# Side-chain replacements in a minibinder against a lipocalin-like protein

The starting design is an 81-residue minibinder set against a lipocalin-like domain-containing protein from Flavobacteriaceae.

Target sequence: MKKTLILILTFSPLTLLGQHLKCCETEKEVESYLSGKWKIKNSDSKTVYHYWFENGKGNLEDFEPVENGEEVIVEDDHSFVEIVKYENGFKLKYTYLYGNWISELKYLNSKKLILITDGKETEYYKIEE

Starting binder: SMVIYLSKFRALQRAVREELGVELSDEELKDFIVHAKAVVTGADNGAEINIKLDTKAERVVENALQRYGVEKLRELYAIVR

Computed backbone of the complex, before any changes:
């Protein structure tokens, strides 16, 4: 019997554009690339978005970089992140104080992240440590 | 945990007093910040917002949301962000 029975691959126009991305066949690969600090591209905002994973559990904290000064600590202010694999990619499920939301992972590599949330596309760039 | 400069924390405390008419203690203001951030996060991401109204700060956030909308809370939260 032939072992050349081929999967019929369907390519969307967007997969051709984003597939040298090919970083991410598994949730663990998404964790690896997503981990770190990001900023919104072409934005005046100083906000940094920090993702990290501990024992498979994802976290997102957003902050502005601090300078010297007396500080106050406010607890319980970040989101949890779950990477959900779908047939055609990944989604990020965020859990926060009042519930959850889902973003589509449109693009991810070592420098660039594109999320679609509530129909809005946002591009981020990774900042160096 | 969120780390906030004391000067910004005091500025927010003043803004809440002046703009919302409510004096919040330091601990109540911390609670306010948690809920203001959560409301803004939910609104920005199309998520449901469900404030329990158990604490003074929760009631102040809900009142501000109902009376002035999410943009007021975004402006106030931006002071400490």
């Amino acid at each position: 019997m032939k072992k050349t029975l081929i999967l019929i691959l369907t390519f969307s126009p967007l997969t051709l554009l984003g597939q040298h991305l090919k970083c991410c066949e598994t949730e663990k690969e998404v964790e690896s690339y997503l981990s770190g600090k990001w900023k919104i591209k072409n934005s005046d905002s100083k906000t940094v978005y920090h993702y990290w994973f501990e024992n498979g559990k994802g976290n997102l904290e957003d902050f502005e970089p601090v300078e010297n000064g007396e500080e106050v600590i406010v607890e319980d202010d970040h989101s949890f992140v779950e990477i959900v694999k779908y047939e055609n990619g990944f989604k990020l499920k965020y859990t926060y104080l009042y519930g959850n939301w889902i973003s589509e992972l449109k693009y991810l590599n070592s420098k660039k992240l594109i999320l679609i949330t509530d129909g809005k596309e946002t591009e981020y760039y990774k900042i160096e440590e | 945990s969120m780390v906030i400069y004391l000067s910004k924390f005091r500025a927010l405390q003043r803004a809440v007093r002046e703009e919302l008419g409510v004096e919040l203690s330091d601990e109540e203001l911390k609670d306010f910040i948690v809920h203001a951030k959560a409301v803004v996060t939910g609104a920005d991401n199309g998520a449901e917002i469900n404030i329990k109204l158990d604490t003074k700060a929760e009631r102040v956030v809900e009142n501000a949301l109902q009376r002035y909308g999410v943009e007021k809370l975004r402006e106030l939260y931006a002071i400490v962000r």

All structures and binding effects here are computed predictions, not laboratory measurements.

The binder's first strand pairs with the target's backbone at V72 and V74, while binder Y5 rests on the target's V66–G69 loop. The binder's second helix and the following loop cover target Y96, L97, Y98 and W101. Binder K37 and R81 form salt bridges with target D62.

Each mutant is made from, and compared with, the template: the best design so far.

## K37E+N45Q

Is K37E+N45Q a stronger or weaker binder than the template?

Result: Far weaker, by prediction. In the template, binder K37 pairs with target D62, and binder N45 hydrogen-bonds to target W101. The mutant cannot be placed reliably. Glutamate may repel the target's aspartate, but the longer glutamine could also contribute.

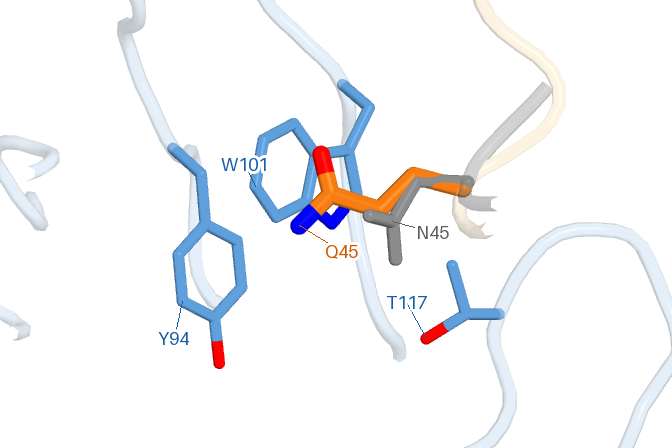
N45Q laid onto the template's pose, with the old side chain gray, the new one orange, and target Y94, W101 and T117 blue. Only one of the repeated predictions is pictured each time, with dashes for its possible hydrogen bonds; the text goes by what most predictions agree on, which may be fewer bonds.

## V34I+K52P

What's the binding verdict on V34I+K52P?

Result: Favorable, with stronger predicted binding. On the binder's second helix, V34 only grazes the target, whereas isoleucine, one carbon larger, settles against target V74 and D76. In the binder's loop, K52 has no lasting contact and proline just brushes target Y98. Better filling or a stiffer loop could explain the gain. Both replacements enter the template, where K37 also pairs with target D76.

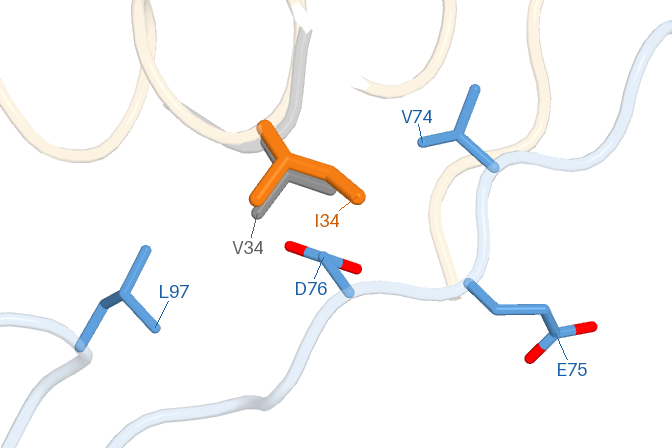
V34I beside target V74, E75, D76 and L97.

## K37Y+A47L

How does K37Y+A47L affect binding?

Result: Predicted binding suffers greatly. Tyrosine lacks the charge that links binder K37 to target D62 and D76, and leucine may crowd the spot where the binder's loop residue A47 meets target Y96. No dependable complex emerges to test either idea.

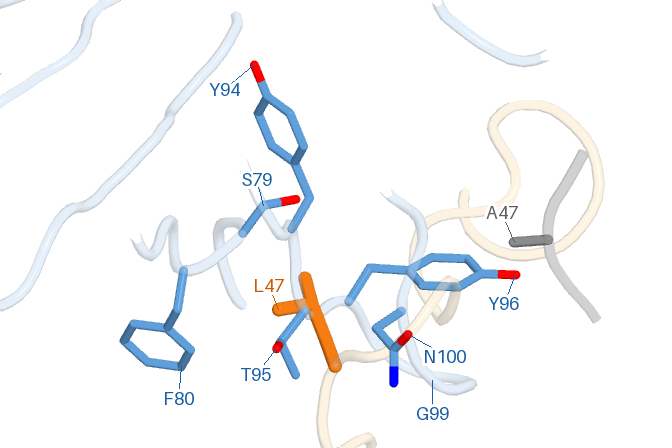
A47L laid onto the template's pose, near target Y94, Y96 and N100.

## K37I

Does K37I bind more or less strongly than the template?

Result: Far less, in the model. Isoleucine loses both salt bridges to target D62 and D76 and finds no new partner. Binder S1 also loses its hydrogen bond to target E75, and extra packing by binder I4 and I34 does not compensate. This lone replacement suggests that the acidic patch needs lysine's charge and reach.

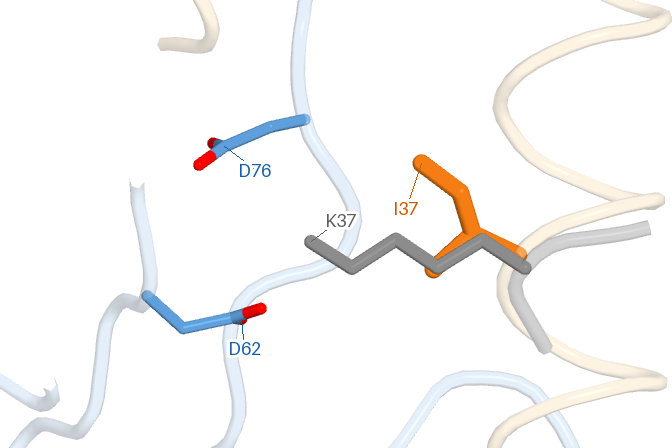
K37I beside target D62 and D76.

## S1N+N45L

What's the verdict on S1N+N45L?

Result: Unfavorable, with much weaker binding expected. Binder S1 hydrogen-bonds to target E75, and binder N45 to target W101, a bond leucine's side chain cannot make. The mutant's placement is uncertain, and neither replacement can be blamed alone.

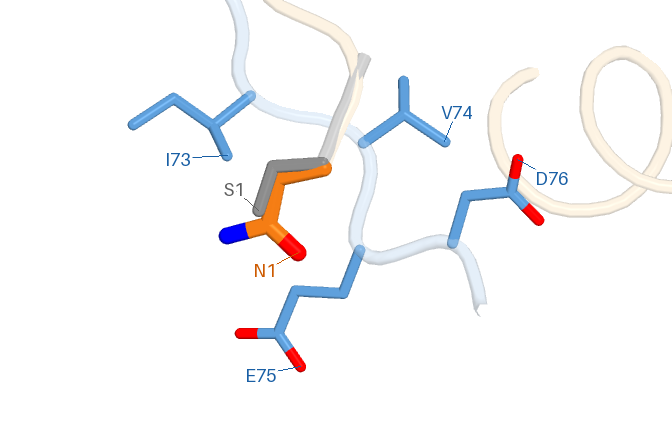
S1N beside target I73, V74, E75 and D76.

## I4L+K37E

What does I4L+K37E do to binding?

Result: Computed binding falls sharply, leaving no trustworthy arrangement. Binder I4 pairs with target V72 through its backbone, which leucine could in principle preserve. The likelier cause is the negative charge facing target D62 and D76, although I4L is not tested alone.

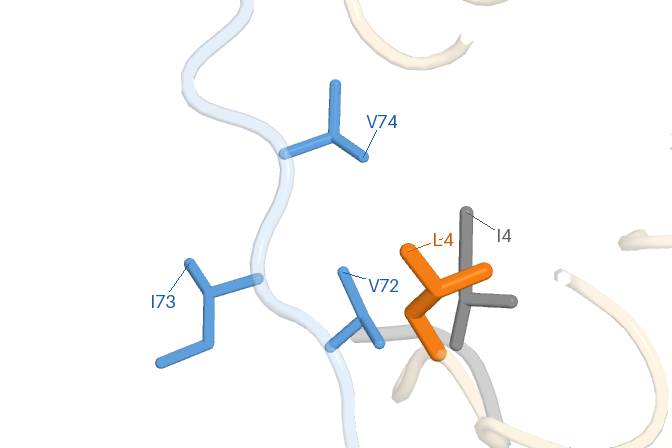
I4L laid onto the template's pose, near target V72, I73 and V74.

## N45V+I51Y

Is N45V+I51Y stronger or weaker than the template?

Result: Much weaker, as modelled. Valine cannot keep binder N45's hydrogen bond to target W101, and tyrosine adds bulk where binder I51 leans on target Y98. Either might disturb the fit to these rings, but there is no reliable structure to inspect.

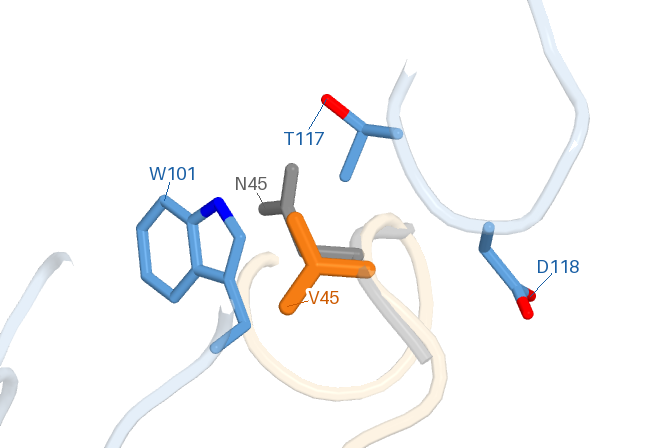
N45V laid onto the template's pose, near target W101, T117 and D118.

## L65Y

What's the binding verdict on L65Y?

Result: Indifferent, with no real change predicted. Neither leucine nor tyrosine engages the target from this site on the binder's third helix. The template stays as it is.

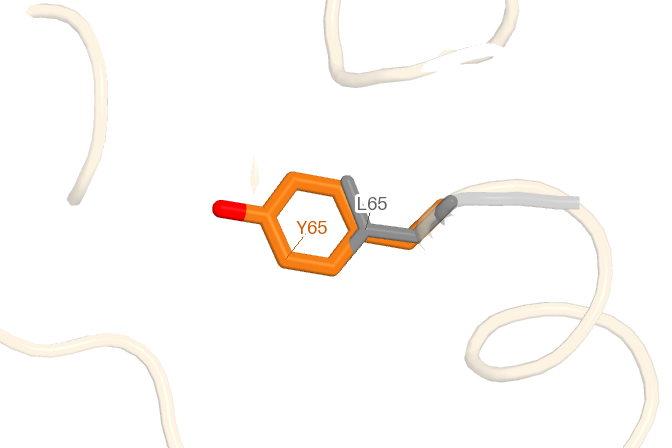
L65Y, with no target residue close enough to draw.

## Y5F+K37P

How does binding respond to Y5F+K37P?

Result: It is predicted to suffer badly, and no convincing complex forms. Phenylalanine lacks the hydroxyl of binder Y5, which hydrogen-bonds to the backbone of target E67 and N68. Proline removes binder K37's salt bridges and may also distort the second helix.

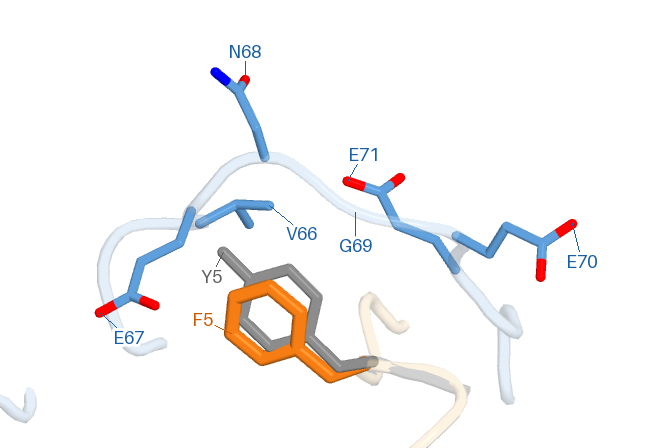
Y5F laid onto the template's pose, beside target V66 through E71.

## E62D

Does E62D strengthen or weaken binding?

Result: Neither, as it is predicted to be about on par with the template. The replacement shortens a side chain on the binder's third helix while keeping its charge, and neither version holds onto the target. It is not kept.

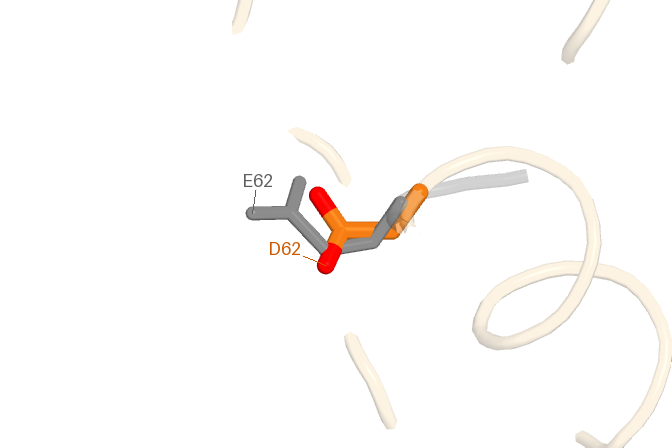
Binder E62D, with no target residue near enough to show.

## Y5P+H35A

What's the verdict on Y5P+H35A?

Result: Unfavorable, with weaker predicted binding. Proline gives up binder Y5's hold on the target loop and only skims target E70 and E71, while binder L6 slips off target V72. Alanine still touches target Y98 but loses binder H35's hydrogen bond to it. New contacts with that tyrosine from binder N50, P52 and E58 apparently fall short of compensating.

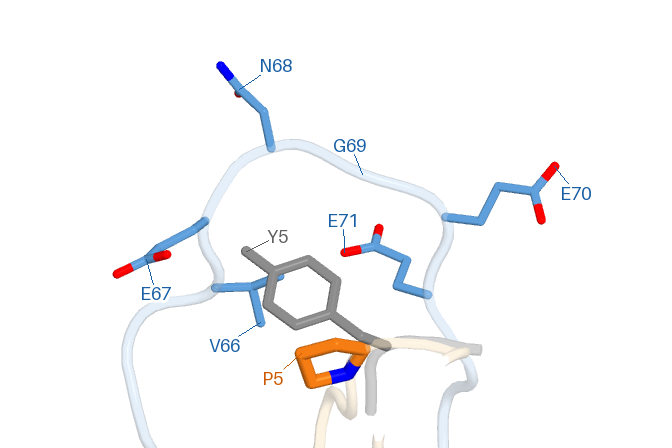
Y5P beside target V66 through E71.

## L6V+P52R

What effect does L6V+P52R have?

Result: Neutral, with computed binding essentially unaltered. In the binder's first helix, valine keeps L6's backbone hydrogen bond to target E70 and trades contact with target V72 for E71. Binder Y5 stops packing against target E67. Arginine finds no partner, but binder P52 had little contact to lose. Neither replacement is kept.

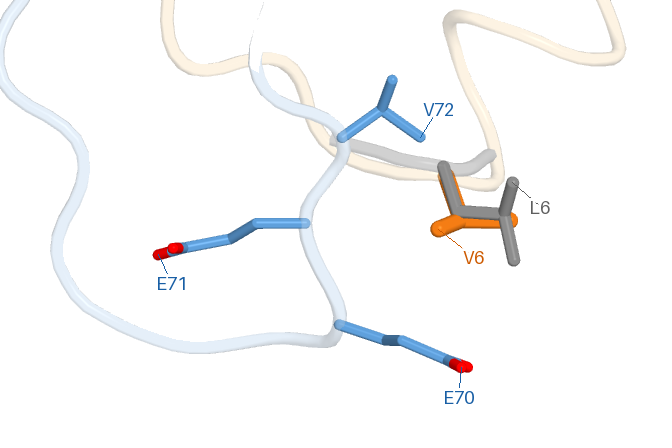
L6V beside target E70, E71 and V72.

## I51F

Is I51F a stronger or weaker binder than the template?

Result: Far weaker, by prediction. Binder I51 rests against target Y98, which phenylalanine scarcely touches, although binder N50 and P52 gain contacts there. The rigid ring probably fits this loop position less well than a branched aliphatic chain.

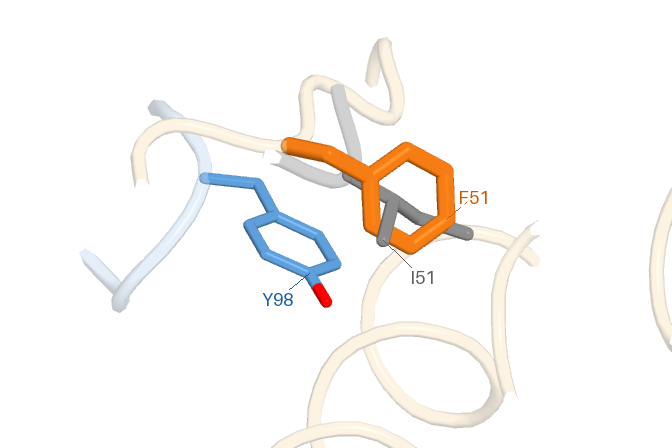
I51F beside target Y98.

## Y5V

What's the binding verdict on Y5V?

Result: Favorable, with far stronger binding predicted. Valine gives up tyrosine's hydrogen bonds and packs only against target E67. However, binder K8 gains a salt bridge to that glutamate, and binder I4 gains contact with target V74. A small, strand-favoring residue may let its neighbors seat better. Y5V joins the template.

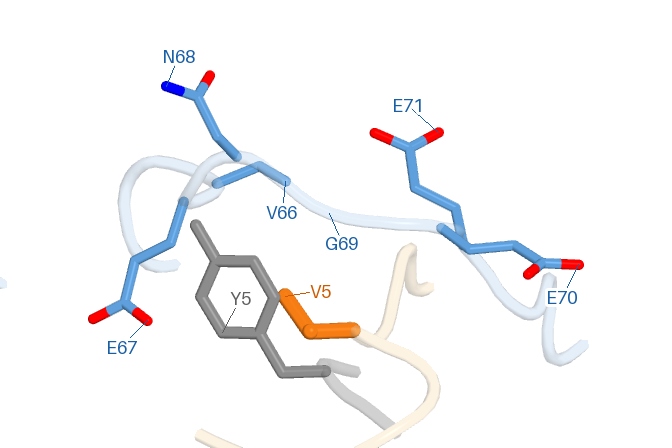
Y5V beside target V66 through E71.

## D44N

How does D44N affect binding?

Result: Modelled binding suffers. The replacement removes a negative charge from the binder's second helix, but neither residue steadily touches the target, so the contacts do not explain the loss.

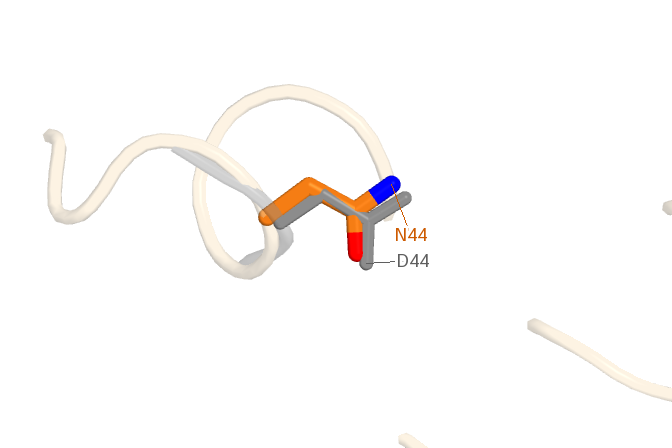
D44N, with no target residue within drawing range.

## I34Y

Does I34Y bind more or less strongly than the template?

Result: Far less, as computed. Tyrosine leaves binder I34's seat on target V74 and D76 for target E75, D77 and L97. Binder K8 loses its salt bridge, and binder H35 its packing on target Y98. The site seems to have room for isoleucine but not for a large ring.

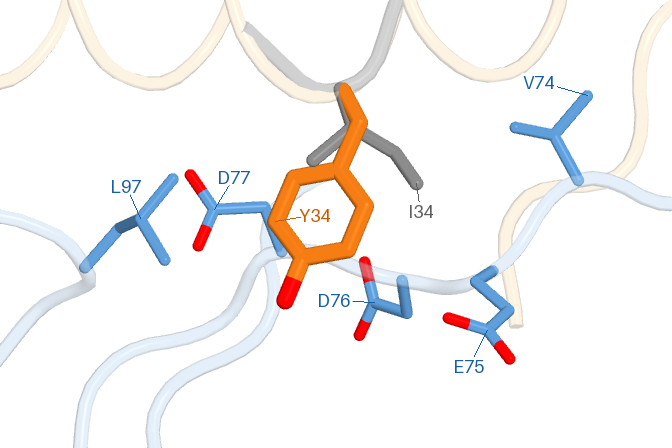
I34Y beside target V74 through D77 and L97.

## V5N+L65Y

What's the verdict on V5N+L65Y?

Result: Favorable, with stronger binding expected. Asparagine exchanges valine's contact with target E67 for a hydrogen bond to the backbone of target N68, and binder M2's backbone gains one to target D76. Binder Y65 has no lasting target contact and was neutral alone on an earlier template, so V5N is the likelier contributor. Both enter the template.

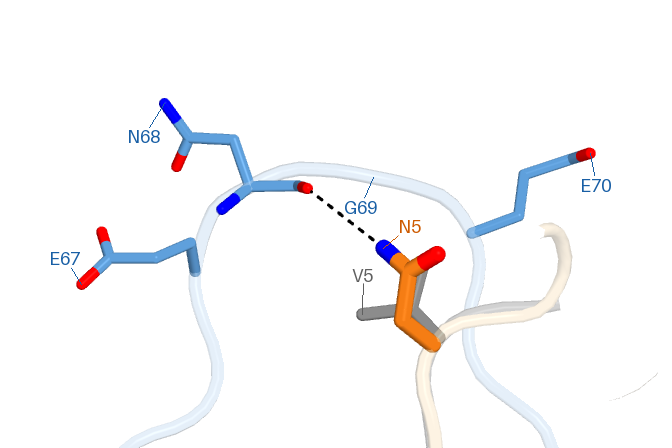
V5N beside target E67, N68, G69 and E70.

## M2E

What does M2E do to binding?

Result: Little, according to the prediction. Glutamate keeps binder M2's backbone pairing with target V74, but loses its packing and brings a like charge near target D76. New contact between binder I33 and target V74 may offset this. The template keeps methionine.

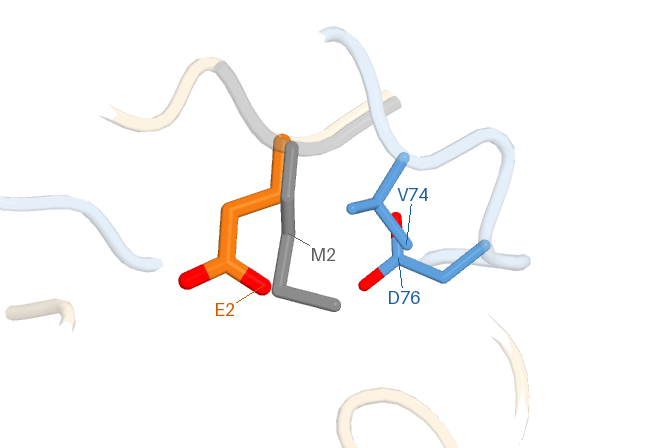
M2E beside target V74 and D76.

## Y5N+V34I+K52P+L65Y

The best design overall carries these four replacements. It is predicted to bind far better than the start, with a confidently modelled interface.

Final binder: SMVINLSKFRALQRAVREELGVELSDEELKDFIIHAKAVVTGADNGAEINIPLDTKAERVVENAYQRYGVEKLRELYAIVR

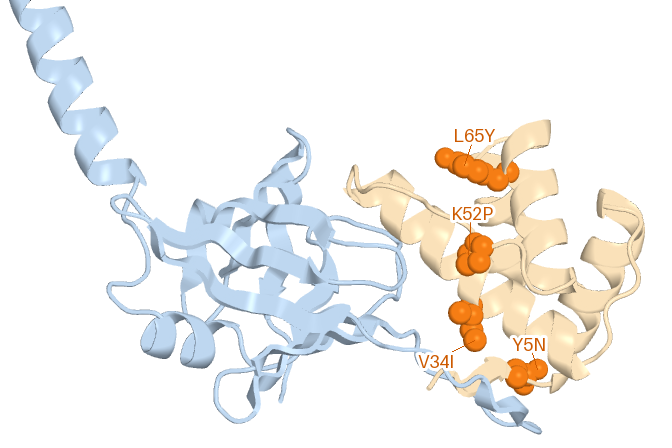
The final complex, with the target pale blue, the binder pale orange and the side chains that differ from the start as orange spheres.

## What does this target want from a binder?

The predictions favor backbone pairing from binder positions 2, 4 and 6 to target V74, V72 and E70, with some side-chain freedom at 2 and 6. At binder position 5 they prefer a compact residue, valine or apparently better still asparagine, over tyrosine.

On the second helix, they favor lysine at 37 facing target D62 and D76, and isoleucine at 34 against target V74 and D76. Binder R81 adds salt bridges to target D62 and E64. The target's aromatic Y96, Y98 and W101 are covered by binder H35, A38, V39, T41, N45, A47, I49 and I51, mostly small or aliphatic side chains.

The clearest things to avoid are losing the positive charge at binder position 37 and placing aromatic rings at 34 or 51. The predictions also favor keeping binder D44, for unclear reasons. Proline at binder position 5 and replacements of N45 fare poorly, but appear only alongside other changes, so those cautions are less certain.